Substitutions in a minibinder against a DinB-like domain-containing protein

The target was a bacterial DinB-like domain-containing protein.

Target sequence: MRRIRFPRSSCPSDVSPPRRRRDRLSARTPRSLLLDLLDQAFDRRAWHGTGLWGSVRGLTHRDALWRPGRRRHNIWDVVLHTAYWKYIVRRRLTRDPALAFPRPGSNWPALPAKPDAAAWRRDVALLKEQHRLLRAAIARFPAARLNAKGWRSSWSNVAHVYGIASHDLYHAGQIQLIKALRRRVTRP

Starting minibinder: MFTEEQLKKFNQLFKLLSQGKKGEAKKFYQKASEEDKKSFRKAFKKFQGWSDEYIDVIISEIQ

The predicted pose of the binder on its target:
């Protein structure tokens, strides 16, 4: 009998994953888990598919301006909305009253008066920058304060963090639906 | 690091940007000295945390 075939032609080591690596993956801290969730919701490869950045990248201003119906948000509205709430969560996490959003309006900031390609590029850059700043704030946030109430909020800091990641997925799904609805209407 | 005058100028520029007053922000920026323009960039980084890449985007709108 070859019995347990020792050695096997392709794999002599079933010890390929070091115990240290497997332990690291299974021993995640709350903050590291939240960062992983945030990253997968925005721009990292994830089993759930397209995150927020993937849903927006490569769109033109004309794509972003299209509305699926009267009084419905377009993709540009959603980009500004998601950028705004990343700013709000960061402001609450850092407790910094000097932080300001570089666009007028709140919750659903107004589209620029001249919604051209350059304005679209600037608002896409705004989303990316606000995400970068938020991620950095979360990465530095003290784990001991995660369960405390957020600044000027009834929600905990941890609820803001997992909530803003879920918010990205919510709106990524919305954007993908808008794109599909537009393709149906504008097909040749 | 920032003189009182430099902070006043930065706060005015940022206020115009936040209010969506692009034309006024452009006039204010174009009249600023090169020394003041360098100060604005440092202040965007210090007080808002903005990257050079994003500051370039903002500056391109108002220069």
């Amino acid at each position: 009998m070859r019995r347990i075939r020792f050695p096997r032609s392709s794999c002599p080591s079933d010890v390929s994953p070091p115990r240290r690596r497997r332990d690291r993956l299974s021993a995640r801290t709350p903050r590291s888990l939240l960062l992983d969730l945030l990253d997968q919701a925005f721009d990292r490869r994830a089993w759930h598919g397209t995150g927020l950045w993937g849903s927006v990248r490569g769109l033109t201003h004309r794509d972003a301006l299209w509305r699926p119906g009267r009084r419905r948000h377009n993709i540009w509205d959603v980009v500004l909305h998601t950028a705004y709430w990343k700013y709000i969560v960061r402001r609450r996490l850092t407790r910094d009253p000097a932080l300001a959003f570089p666009r007028p309006g709140s919750n659903w900031p107004a589209l620029p008066a001249k919604p051209d390609a350059a304005a679209w590029r600037r608002d896409v850059a705004l989303l990316k920058e606000q995400h970068r700043l938020l991620r950095a704030a979360i990465a530095r946030f003290p784990a001991a304060r995660l369960n405390a109430k957020g600044w000027r909020s009834s929600w905990s800091n941890v609820a803001h963090v997992y909530g803003i990641a879920s918010h990205d997925l919510y709106h990524a799904g919305q954007i993908q639906l808008i794109k599909a609805l537009r393709r149906r209407v504008t097909r040749p | 690091m920032f003189t009182e005058e430099q902070l006043k100028k930065f706060n005015q520029l940022f206020k115009l940007l936040s209010q969506g007053k692009k034309g006024e922000a452009k006039k204010f920026y174009q009249k600023a000295s090169e020394e003041d323009k360098k100060s604005f960039r440092k202040a965007f980084k210090k007080f808002q945390g903005w990257s050079d890449e994003y500051i370039d985007v903002i500056i391109s709108e108002i220069q």

Every structure and binding outcome here came from computational prediction, and none was measured.

Round 1 tested S51K. For the binder carrying it, predicted association with the target was strongly disfavored relative to the baseline, the starting design. Binder S51, in the loop between helices 3 and 4, had hydrogen-bonded to target E129 through both backbone and side chain. Lysine kept only the backbone bond and lay against E129 and R132. Losing the hydroxyl and placing a positive charge beside R132 probably both hurt.

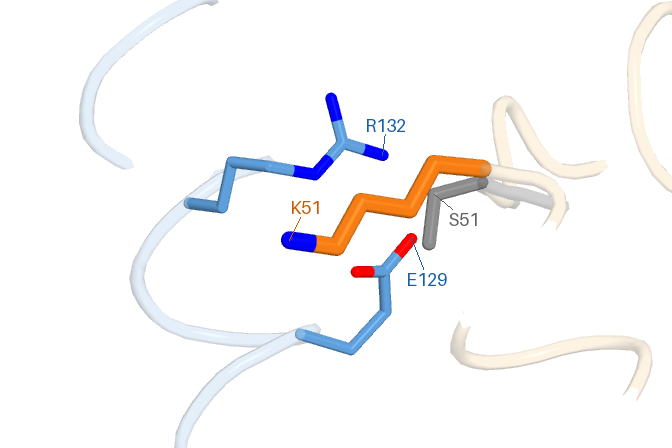
S51K near target E129 and R132, with the old side chain gray, the new one orange and target residues blue. These views use one predicted model apiece and draw its polar contacts as dashes; a bond that most other predictions lack is treated as absent in the text.

Round 2 tested F47E/Q48Y in helix 3. The variant's predicted affinity was far lower than the baseline's, and it could not be placed reliably on the target. Binder F47 had only grazed target L99, but Q48 had rested against L99 and hydrogen-bonded to R90 and the backbone of A98 and A100. A tyrosine ring cannot reproduce an amide's bonding pattern, a plausible cause, although F47E may have contributed.

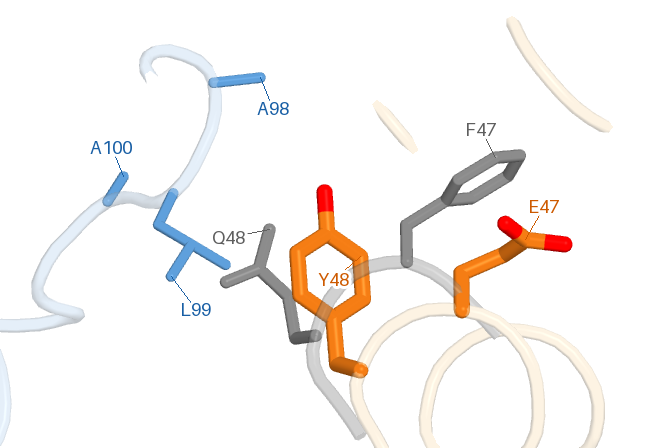
F47E/Q48Y with target A98, L99 and A100.

Round 3 tested S51E. Modelled recognition of the target was much poorer than in the baseline, with no dependable bound structure. Glutamate would put a negative charge where serine had bonded to the acidic target E129. Since long side chains of either charge had fared badly, the site seemed to need something small and neutral.

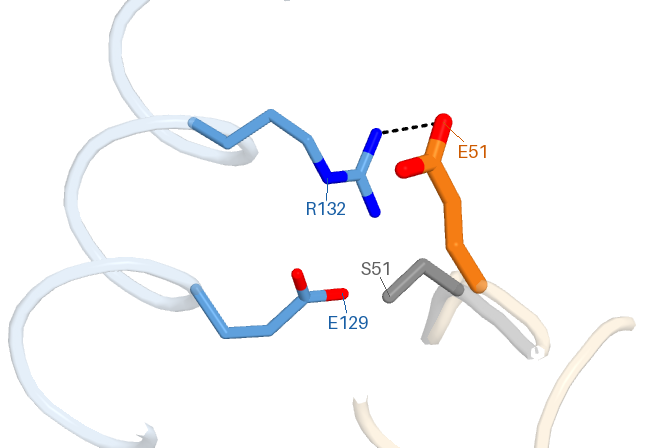
S51E with target E129 and R132.

Round 4 tested E61I in helix 4. Computed association was heavily disfavored relative to the baseline, and the binder's placement became uncertain. Binder E61 had lain against target R122 and formed a salt bridge with it. The substitution both removed that charge and added a branched hydrophobic group, and this round could not tell which mattered.

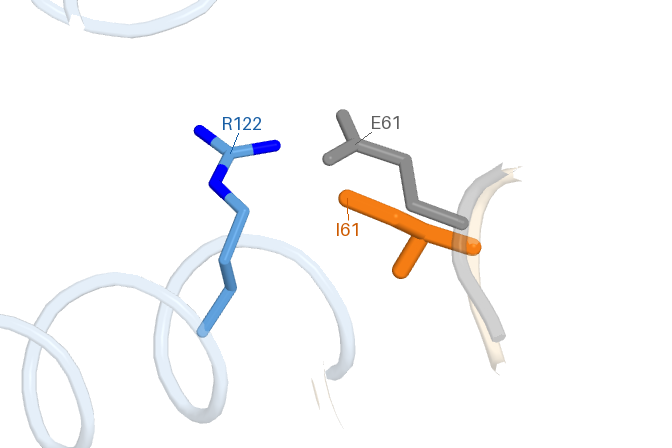
E61I with target R122.

Round 5 tested N11K/K22R. The variant's predicted affinity was higher than the baseline's. Binder position 11, in helix 1, made no persistent target contact before or after. In helix 2, K22 had sat near the like charge of target R122, whereas R22 hydrogen-bonded to the backbone of P102, though close to the positive R103. Arginine's broad guanidinium group suits backbone carbonyls and may have helped, but neither substitution was tested alone. Both were carried forward in the new baseline.

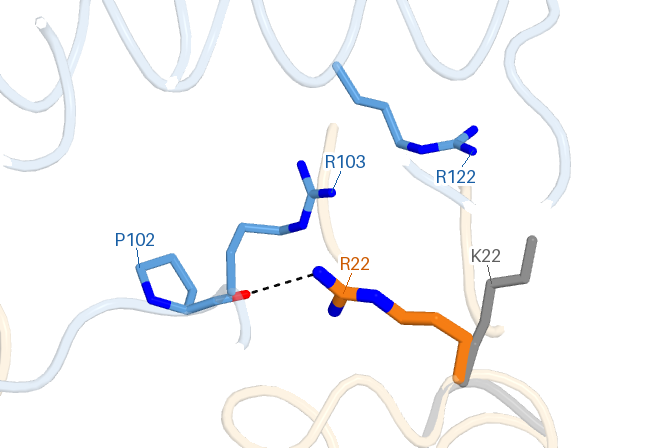
K22R with target P102, R103 and R122.

Round 6 tested Q48Y/V57E. Predicted recognition was far poorer than in the baseline, and no trustworthy complex emerged. The binder again gave up the Q48 amide, this time along with V57, which had nestled against target R122 and A125 from helix 4. A carboxylate would suit the methyl group of A125 poorly. Q48Y was common to this round and round 2, which cast suspicion on it without isolating it.

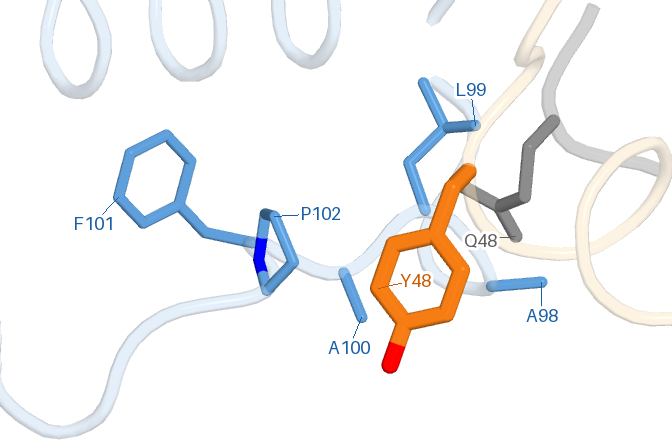
Q48Y with the target stretch from A98 to P102.

Round 7 tested R22K/E61I. Modelled association was strongly disfavored relative to the baseline. Back as lysine, binder position 22 lost its bond to target P102 and again sat near R122. I61 touched R122 without a salt bridge, and binder Q48 lost its bond to the backbone of A100. The result agreed with round 4 on isoleucine, though the reversion may have added to the cost.

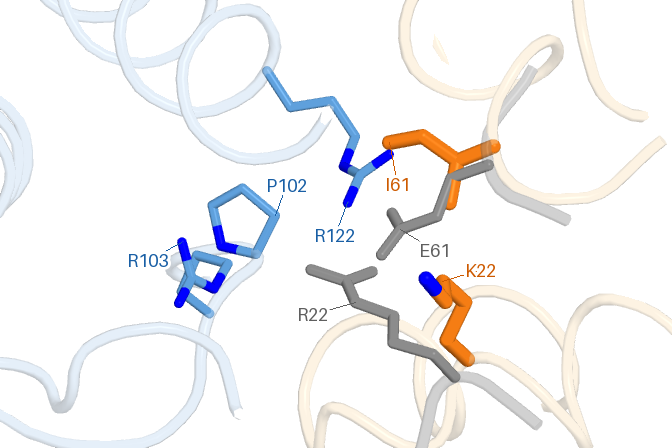
R22K/E61I with target P102, R103 and R122.

Round 8 tested E61G. The variant's computed affinity was higher than the baseline's. Glycine gave up the salt bridge and all lasting contact with target R122, while binder S18 came to rest on P102. The salt bridge was therefore dispensable in this design, and the trouble with I61 may have been its bulk. Removing the side chain perhaps let the binder settle differently, but the contacts did not fully explain the gain. E61G joined the baseline.

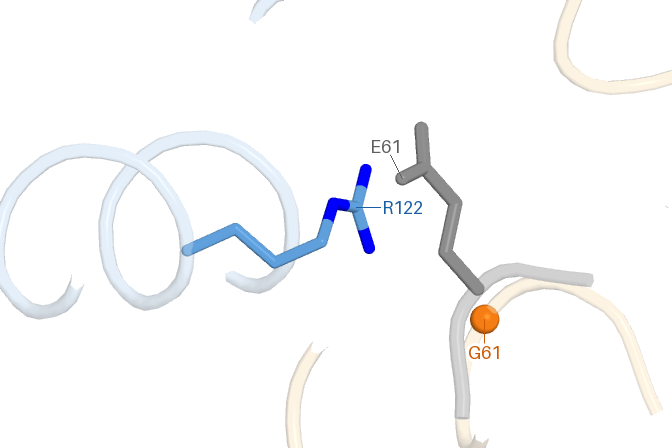
E61G with target R122.

Round 9 tested S18W in helix 1. Predicted recognition was about equal to that of the baseline. Where binder S18 had touched target P102, tryptophan spread across P102, R103 and P104 and hydrogen-bonded to the backbone of F101 and R103. The target loop evidently had room for an indole, but broader contact brought no clear benefit, and serine stayed.

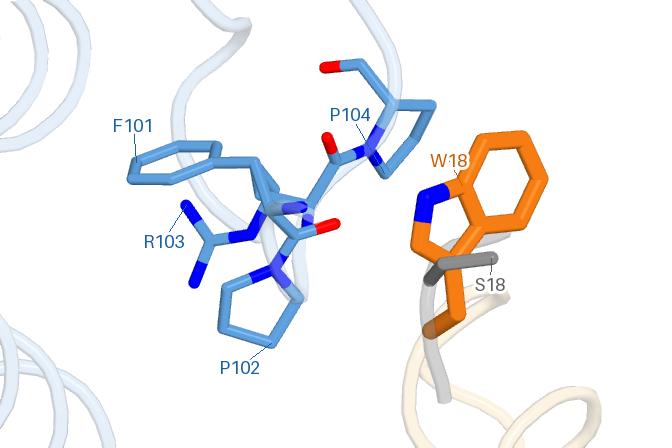
S18W with target F101, P102, R103 and P104.

Round 10 tested F14L/S18F. Computed association was disfavored relative to the baseline. Binder F14, in helix 1, had covered target A100 and P102, while leucine reached only A100. F18 merely skimmed the stretch from A100 to P104 and, unlike serine or tryptophan, had no side-chain hydrogen-bond donor. Either change could have loosened the hold on this loop.

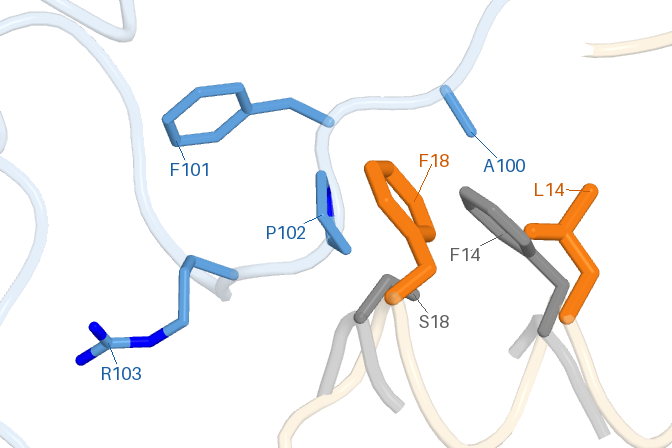
F14L/S18F with target A100, F101, P102 and R103.

Round 11 tested F14D. The variant's predicted affinity was lower than the baseline's. Aspartate hardly reached target A100 and left P102 altogether, while binder S18 traded its contact with P102 for a hydrogen bond to the backbone of F101. This single substitution suggested that the nonpolar alanine and proline were better served by an aromatic ring than by a short, charged group.

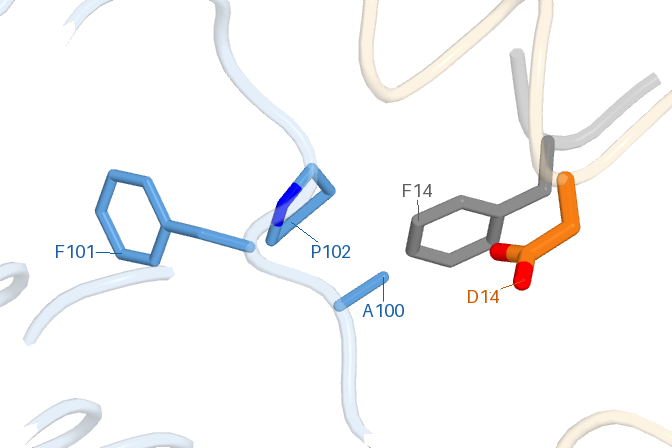
F14D with target A100, F101 and P102.

Round 12 tested S18D/F47S. Modelled recognition was much poorer than in the baseline. Binder D18 only brushed target F101 through P104, and F14 lost its contact with P102. At binder position 47, faint contact with target D96, A98 and L99 shrank to L99 alone. Aspartate cannot donate a side-chain bond to a backbone carbonyl, and F47 may have supported the binder's own fold, but the two effects could not be separated.

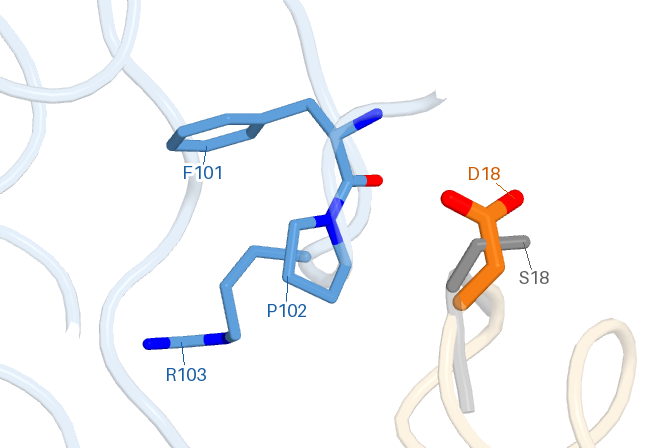
S18D with target F101, P102 and R103.

Round 13 tested S51P. Predicted association was heavily disfavored relative to the baseline, with no reliable binding position. Proline has neither the hydroxyl nor the backbone NH available to binder S51 for bonding with target E129, and it restricts loop geometry. Being compact and neutral was apparently not enough, as all three replacements here lacked the hydroxyl and fared badly.

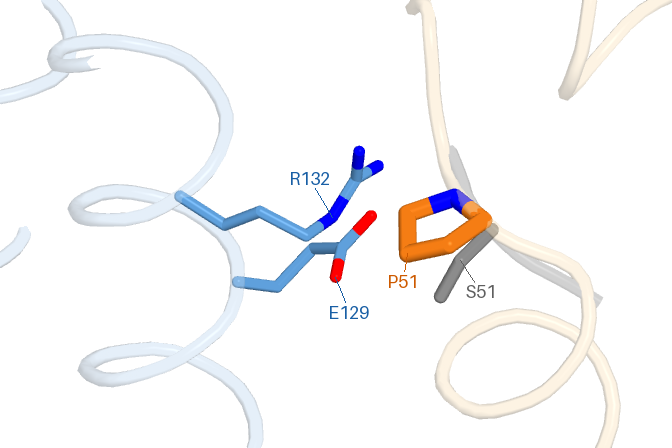
S51P laid onto the earlier design's pose, with target E129 and R132.

Round 14 tested W50Y in the same binder loop. The variant's computed affinity was higher than the baseline's. Tryptophan had leaned on target P102, whereas tyrosine lay against L133 on the target helix. Binder S18 also exchanged its contact with P102 for a hydrogen bond to the backbone of F101. The smaller ring may have fitted better beside the nonpolar leucine, next to the loop's bonds with E129 and R132. W50Y was carried forward.

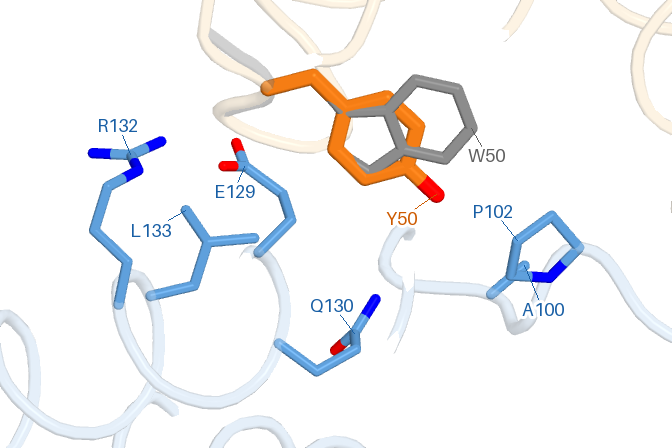
W50Y, with the old binder laid onto the new pose, among target A100, P102, E129, Q130, R132 and L133.

Round 15 tested F47Y. Predicted recognition was on par with the baseline. Binder F47 had grazed target D96, A98 and L99, and tyrosine grazed only the latter two. The added hydroxyl found no target partner, consistent with a position at the edge of the interface, and phenylalanine stayed.

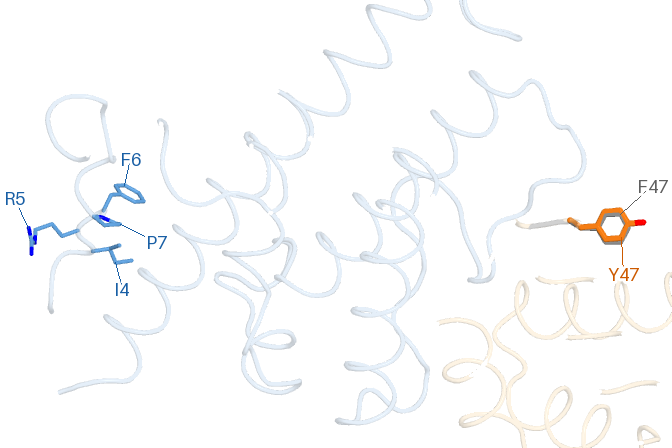
F47Y with target I4, R5, F6 and P7.

Round 16 tested Y54D in helix 4. Modelled association was strongly disfavored relative to the baseline, and the binder no longer had a well-defined place on the target. Binder Y54 had stretched across target A125, L126 and E129. Aspartate would strip away that broad surface and bring a negative charge toward E129, both likely penalties.

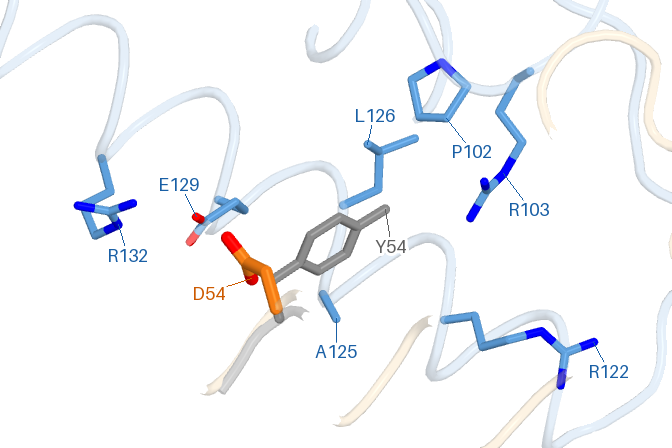
Y54D laid onto the earlier design's pose, with target P102, R103, R122, A125, L126, E129 and R132.

The best design overall came from round 14 and carried N11K/K22R/W50Y/E61G. It was predicted to bind far better than the start, with a confidently modelled interface.

Final minibinder: MFTEEQLKKFKQLFKLLSQGKRGEAKKFYQKASEEDKKSFRKAFKKFQGYSDEYIDVIISGIQ

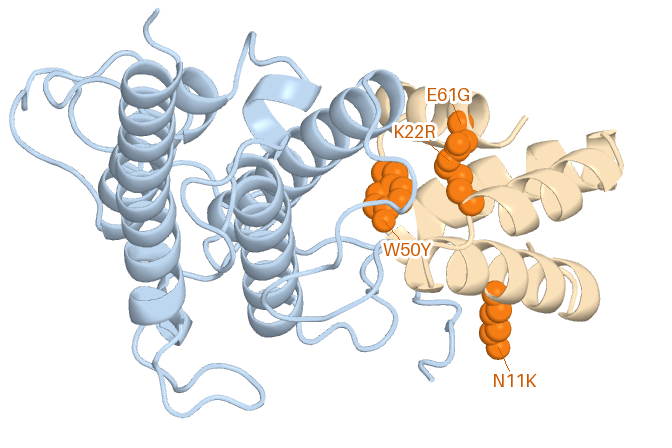
The final complex, with the target pale blue, the binder pale orange and side chains that differ from the start shown as orange spheres.

The predictions favored a binder that gripped both the target's A98 to P102 loop and its R122 to L133 helix. On the loop, they favored an aromatic F14 over A100, F101 and P102, a hydrogen-bond donor such as serine or tryptophan at binder position 18, and the Q48 amide facing the backbone of A98 and A100. On the helix, they favored tyrosine at binder position 50 against L133, the S51 hydroxyl at E129, and Y54 across A125, L126 and E129. Binder V57 added nonpolar contact with R122 and A125, and the G49 backbone bonded to R132, though neither was tested alone.

Glycine was preferred at binder position 61 despite the lost salt bridge. R22 was favored together with K11, although it ended up against target R122 without its bond to P102. Position 47 accepted either phenylalanine or tyrosine. The predictions argued against charged residues or proline at binder position 51, aspartate at 14 or 54, and isoleucine at 61. Less certainly, since they appeared only in pairs, they also argued against tyrosine at 48, glutamate at 57, leucine at 14, aspartate or phenylalanine at 18, and glutamate or serine at 47.